Interviewer: The target is thioredoxin from Actinomycetes: MIDPTSDKTEAENTMANTINVSDETFERDVLSSRGTVVVAFWAPWCGPCRMFAPILDETAGDYRDQITVARMNIDENPQSMAKYQVMGVPTTIVFRAGEPVHQFVGAMHKRALVNELGPYLPAATS

The starting design is a 66-residue minibinder: DEREILRILKSDDGDMYVLIERVEKNGRTYLELSYLDKSGEYQARKFEFTEENFEEAVRIAEEIVQ

Computed backbone of the complex, before any changes:
Amino acid sequence: MIDPTSDKTEAENTMANTINVSDETFERDVLSSRGTVVVAFWAPWCGPCRMFAPILDETAGDYRDQITVARMNIDENPQSMAKYQVMGVPTTIVFRAGEPVHQFVGAMHKRALVNELGPYLPAATS
Amino acid sequence: DEREILRILKSDDGDMYVLIERVEKNGRTYLELSYLDKSGEYQARKFEFTEENFEEAVRIAEEIVQ
């Protein structure tokens, strides 16, 4: 399995709408963004979080011009978890121009996720 | 404790996902099949880590995503 490792540039390009964020990068990647950033708080021990991850990835790809999905591991990033009073995982907070504008808890199917994000997404194209 | 995704199955309409993972915990290895059911609730089922059980888990996952 050489291609993913040797093709950092391609991997970075294909994941342009999904990023990992930390307490140290949150200001740069979320709060200073002029767009819509969907912050997903997760943990490695969280079964629903692992199920939700591919759903979030696909949604980020579908709406690559409108949103960025930012993943935040709560085990490694306690400051942001505390700041936004995240009490459980998965928790998703939608940021728009650096301000939290929507929050929901729990994993959900893609259709439900798109409905939750609806005000922040354009009308779906066929 | 370590986890590895062995298979992700997705329905034709793209709305249903089933994961099959290898899980190593306390010196034991098992398979875990997980998904969100139609009501959005998380479901998980554990199997001993054998080739027969992997094929069974794949068969079950295929039925779920139908």
């Amino acid at each position: 399995m050489i291609d993913p490792t040797s093709d950092k540039t391609e991997a970075e390009n294909t994941m342009a709408n999904t990023i990992n964020v930390s307490d140290e990068t949150f200001e740069r990647d979320v709060l200073s963004s002029r767009g819509t950033v969907v912050v997903a708080f997760w943990a490695p021990w969280c079964g629903p979080c692992r199920m939700f991850a591919p759903i979030l990835d696909e949604t980020a790809g579908d709406y690559r011009d409108q949103i960025t999905v930012a993943r935040m591991n709560i085990d490694e990033n306690p400051q942001s978890m505390a700041k936004y009073q995240v009490m459980g995982v998965p928790t998703t907070i939608v940021f728009r121009a650096g301000e939290p504008v929507h929050q929901f808890v729990g994993a959900m199917h893609k259709r439900a996720l798109v409905n939750e994000l609806g005000p922040y997404l354009p009308a779906a194209t066929s | 404790d370590e986890r590895e995704i062995l298979r992700i199955l997705k329905s034709d309409d793209g709305d249903m996902y089933v994961l099959i993972e290898r899980v190593e915990k306390n010196g034991r290895t098992y398979l875990e099949l997980s998904y969100l059911d139609k009501s959005g609730e998380y479901q998980a089922r554990k199997f001993e880590f054998t080739e027969e059980n992997f094929e069974e888990a794949v068969r079950i996952a295929e039925e779920i995503v139908q």

How does it sit?

Designer: It lays a four-stranded sheet against the target. Binder Tyr17, Leu19, Leu36 and Tyr42 gather around target Met51, while Glu21 and Glu32 form salt bridges with target Arg50. A binder loop carrying Asp13 and Asp15 meets target His109, Lys110 and Arg111. All structures and effects on binding here are computed estimates, with nothing measured.

Interviewer: What do the substitutions Lys10→Val and Tyr42→Leu do?

Designer: Computed binding goes down. Valine cannot keep Lys10's salt bridge with target Glu58. Leu42 still touches target Gly47 and Pro48 but no longer reaches Met51, which binder Tyr17 also loses. Either substitution could be responsible, and the starting design remains the incumbent.

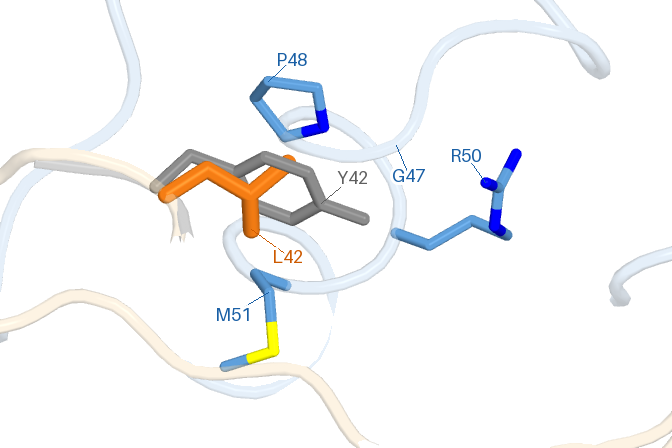
Tyr42→Leu by target Gly47, Pro48, Arg50 and Met51, with the old side chain gray, the new orange and the target blue. Only one of the repeated predictions is pictured each time, with dashes for its possible hydrogen bonds; the discussion ignores those that don't recur across predictions.

Interviewer: And Asp15→Asn with Lys25→Ala?

Designer: Predicted affinity increases, making this the incumbent. Asn15 keeps the loop's hydrogen bonds to target His109, Lys110 and Arg111 but gives up the Arg111 salt bridge, and binder Leu36 loses its backbone bond to His109. Position 25 has no lasting target contact either way, so the contacts leave the gain unexplained.

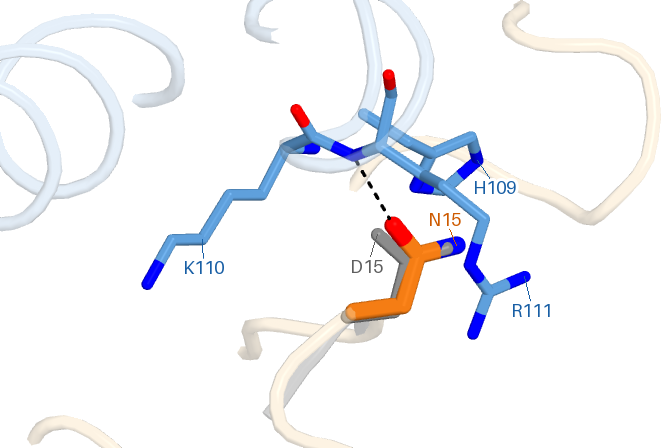
Asp15→Asn beside target His109, Lys110 and Arg111.

Interviewer: What about Tyr17→His and Glu21→Pro?

Designer: This is a far poorer predicted binder, with no reliable placement on the target. Tyr17 had covered target Met51, Pro54 and Ile55 and hydrogen-bonded to Glu58, while Glu21 paired with Arg50. Histidine offers less nonpolar surface, and proline removes the charge and may disrupt the strand.

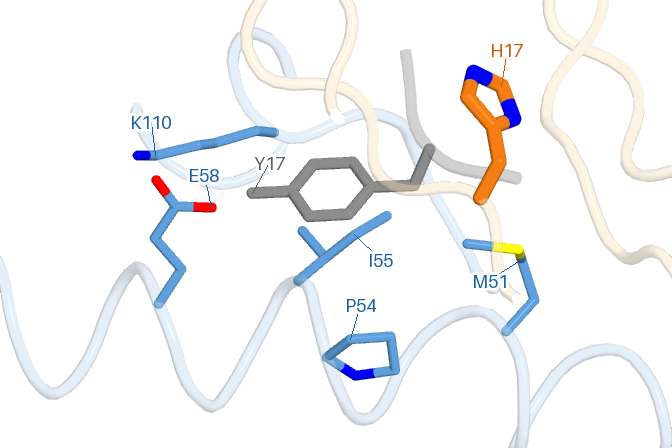
Tyr17→His laid onto the earlier pose, near target Met51, Pro54, Ile55, Glu58 and Lys110.

Interviewer: Asp12→Pro, Thr50→Ser and Ile60→Leu?

Designer: Computed binding holds about level, and the incumbent stays. None of these binder positions steadily touches the target. Elsewhere, a backbone bond to target His109 passes from Asn15 to Leu36, and Met16 loses touch with that histidine.

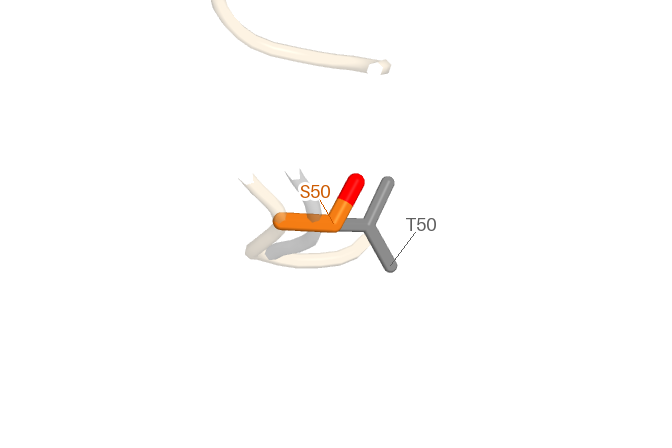
Thr50→Ser on the binder, with no target residue close enough to draw.

Interviewer: How does Asn15→Gln fare alongside Tyr35→Arg?

Designer: Predicted affinity decreases sharply. The longer glutamine keeps bonds to target His109 and Arg111 but loses the one to Lys110's backbone. Position 35 only grazes target Met51 with either residue. These small differences hardly explain the drop; arginine might unsettle the binder's own sheet.

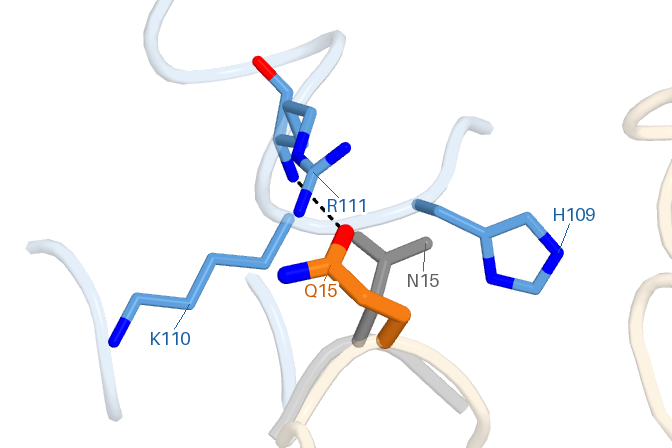
Asn15→Gln beside target His109, Lys110 and Arg111.

Interviewer: Suppose we take Asp13→Glu and Asp37→Met.

Designer: The pair is predicted to impair binding severely. Glu13 keeps the charge but loses the salt bridge with target Arg111. Met37 retains the backbone bond to target His109, yet binder Asn15 lets go of the Lys110 and Arg111 backbone. The loop's fit may depend on these short side chains.

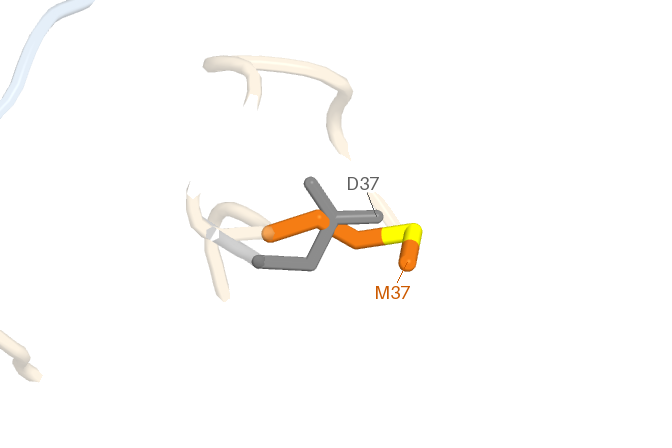
Asp37→Met, with no target residue near enough to show.

Interviewer: What happens with Arg3→Tyr, Gly14→Ser and Asn15→Asp?

Designer: Computed binding goes up, and all three carry forward. Arg3 had put a positive charge beside target Arg50; tyrosine rests against that arginine and reaches Pro44 and Trp45 too. Asp15 restores the salt bridge with target Arg111, though bonds to His109 and Lys110 go, and Ser14 has no steady contact. Relieving repulsion is a plausible cause, but no candidate isolates it.

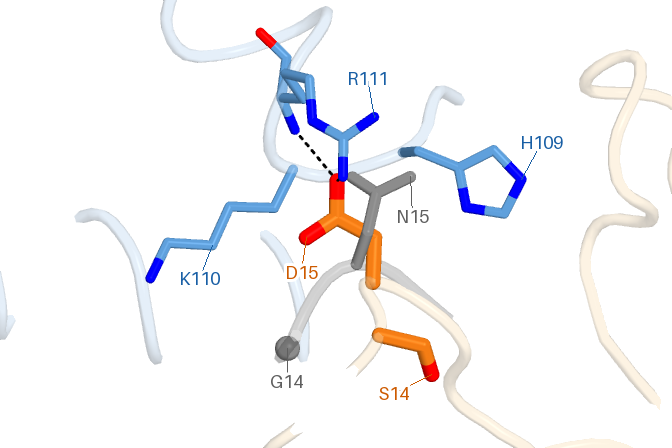
Asn15→Asp and Gly14→Ser near target His109, Lys110 and Arg111.

Interviewer: And Glu32→Lys, Leu36→Gln and Lys38→Pro?

Designer: That candidate is a much poorer predicted binder. Lys32 replaces a salt bridge to target Arg50 with a like charge. Gln36 adds hydrogen bonds to the target backbone from Ala107 to His109, but puts a polar group against Met51. Position 38 still only brushes His109, and binder Tyr3 loses target Pro44 and Trp45. The new bonds apparently cannot compensate.

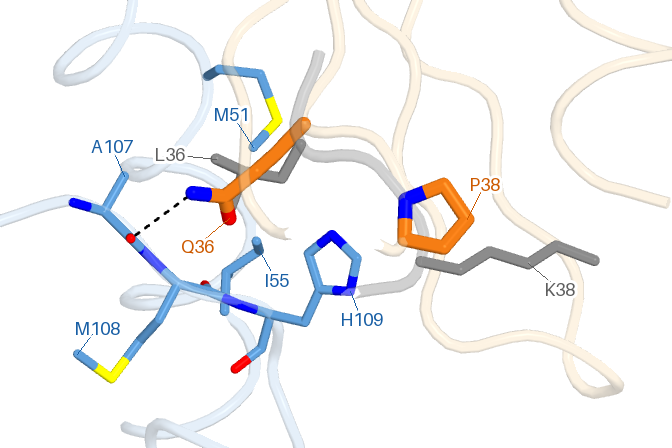
Leu36→Gln and Lys38→Pro near target Met51, Ile55, Ala107, Met108 and His109.

Interviewer: What comes of Ser34→Phe with Tyr42→Asn?

Designer: Predicted affinity decreases steeply, and the binder shifts. Where Ser34 skimmed target Met51, Phe34 meets Gly47. Asn42 keeps only target Pro48, losing Gly47 and Met51. Added bulk at 34, the missing ring at 42, or both may unseat the sheet.

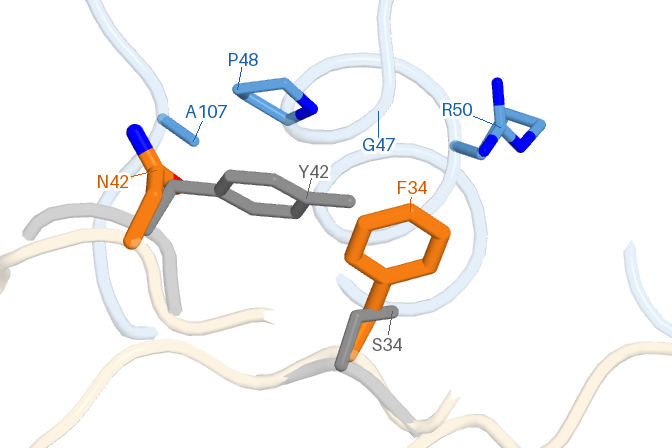
Tyr42→Asn and Ser34→Phe, with the old binder laid onto the new pose, by target Gly47, Pro48, Arg50 and Ala107.

Interviewer: How about Ile8→Leu and Tyr17→Met?

Designer: Together they are predicted to improve binding, giving a new incumbent. Leu8 touches target Pro54, as Ile8 did. Met17 gives up tyrosine's Met51 contact and Glu58 hydrogen bond, and lies against target Pro54, Ile55 and Glu58. A flexible nonpolar chain may fit this helix face better, though leucine could share the credit.

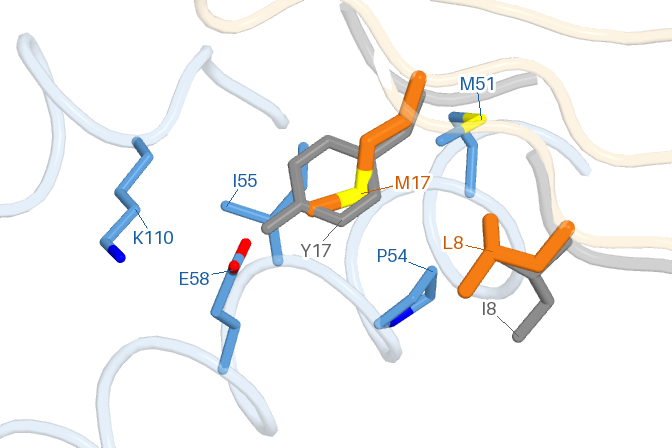
Tyr17→Met and Ile8→Leu by target Met51, Pro54, Ile55, Glu58 and Lys110.

Interviewer: Ile60→Leu with Gln66→Asn?

Designer: Predicted affinity is essentially unchanged, so neither is kept. Both are conservative swaps without steady target contact, in the binder's helix and at its tail.

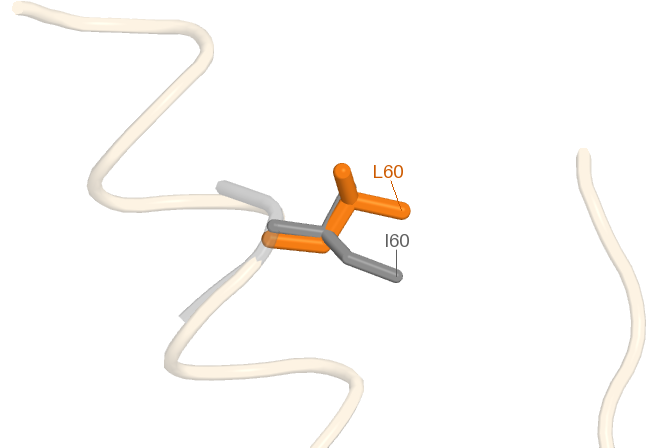
Ile60→Leu, too far from the target for any of its residues to appear.

Interviewer: And Asn26→Asp with Ile60→Leu?

Designer: Computed binding barely moves, and the incumbent stands. The added charge sits in a binder loop that, like position 60, does not engage the target.

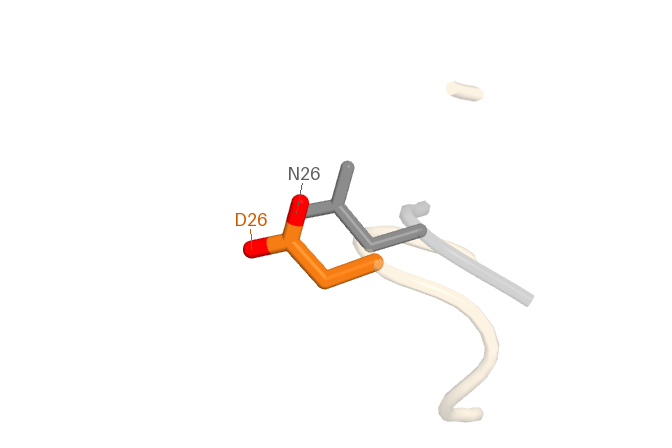
Asn26→Asp, with no target residue within drawing range.

Interviewer: What do Glu21→Leu and Leu36→Tyr do?

Designer: Computed binding goes down a long way, and the pose moves. Leu21 still touches target Arg50 but cannot form a salt bridge. Tyr36 keeps leucine's neighbors, trading the backbone bond to target His109 for a bond to Met108's backbone. Binder Asp15 and Asp37 also lose their bonds to target Arg111 and His109, so the larger ring may be displacing this edge.

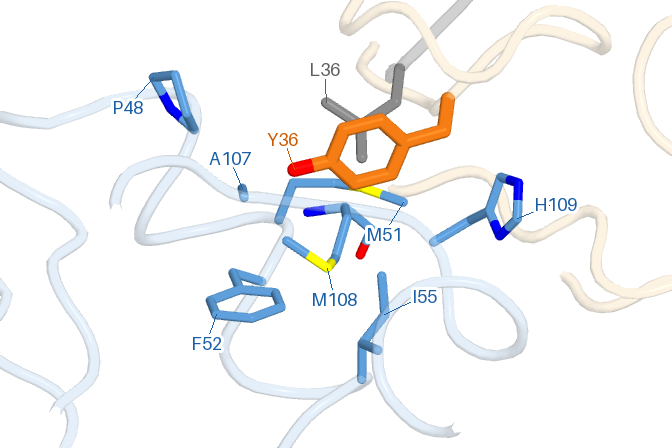
Leu36→Tyr among target Pro48, Met51, Phe52, Ile55, Ala107, Met108 and His109.

Interviewer: What about Leu8→Ile and Lys10→Arg?

Designer: This is a poorer predicted binder. Arg10 preserves the salt bridge with target Glu58, but Ile8 slips off Pro54, while binder Met17 and Leu36 lose target Glu58 and Met51 respectively. Isoleucine reached Pro54 in an earlier incumbent, so its fit seems to depend on its neighbors.

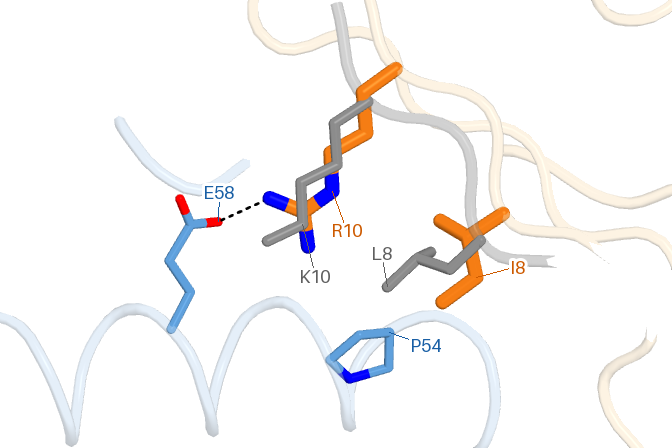
Lys10→Arg and Leu8→Ile beside target Pro54 and Glu58.

Interviewer: Arg22→Lys, Ser39→Asn and Ile60→Leu?

Designer: There is no real change in predicted affinity, and none is adopted. These binder positions lack stable target contacts before and after.

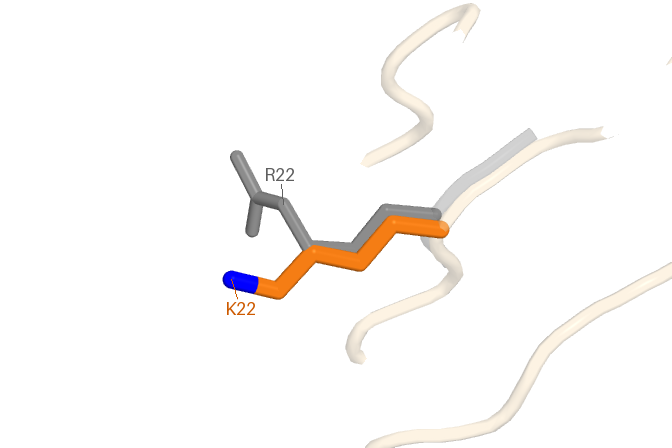
Arg22→Lys, with no target residue nearby to draw.

Interviewer: And Glu21→Leu with Leu36→Arg?

Designer: They are predicted to impair binding greatly, leaving no dependable pose. The salt bridge from position 21 to target Arg50 becomes impossible, and a long, charged side chain replaces the leucine nestled among target Met51, Ala107, Met108 and His109. Either could be costly.

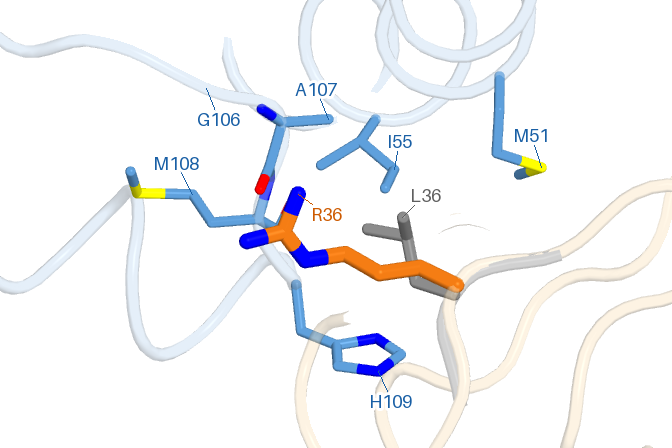
Leu36→Arg laid onto the earlier pose, near target Met51, Ile55, Gly106, Ala107, Met108 and His109.

Interviewer: Which design comes out best?

Designer: The incumbent carrying Arg3→Tyr, Ile8→Leu, Gly14→Ser, Tyr17→Met and Lys25→Ala, with Asp15 restored. It is a far better predicted binder than the start, with a confidently modelled interface.

Its sequence is: DEYEILRLLKSDDSDMMVLIERVEANGRTYLELSYLDKSGEYQARKFEFTEENFEEAVRIAEEIVQ

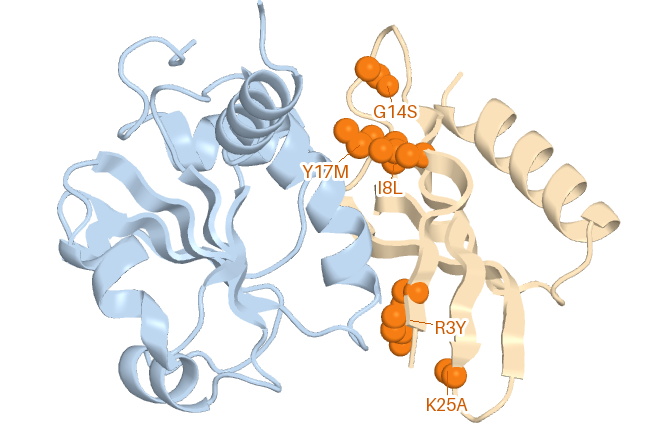
The final complex, target pale blue and binder pale orange, with side chains that differ from the start as orange spheres.

Interviewer: So what does this target want from a binder?

Designer: The predictions favor nonpolar cover for target Pro48, Met51, Pro54 and Ile55, supplied by binder Leu8, Met17, Leu19, Leu36 and Tyr42. Around target Arg50 they favor acidic residues at binder positions 21 and 32 and an uncharged ring at 3. Binder Lys10 complements target Glu58. The target's His109 to Arg111 stretch suits a short aspartate or asparagine at 15, plus backbone bonds from 36 and 37.

Because substitutions come in groups, individual blame remains an inference. Still, the predictions argue against positive charge near target Arg50, losing the acid at binder position 21, a bulky or polar replacement for Leu36, and a smaller side chain at 42. Conservative swaps away from the interface offer little predicted gain.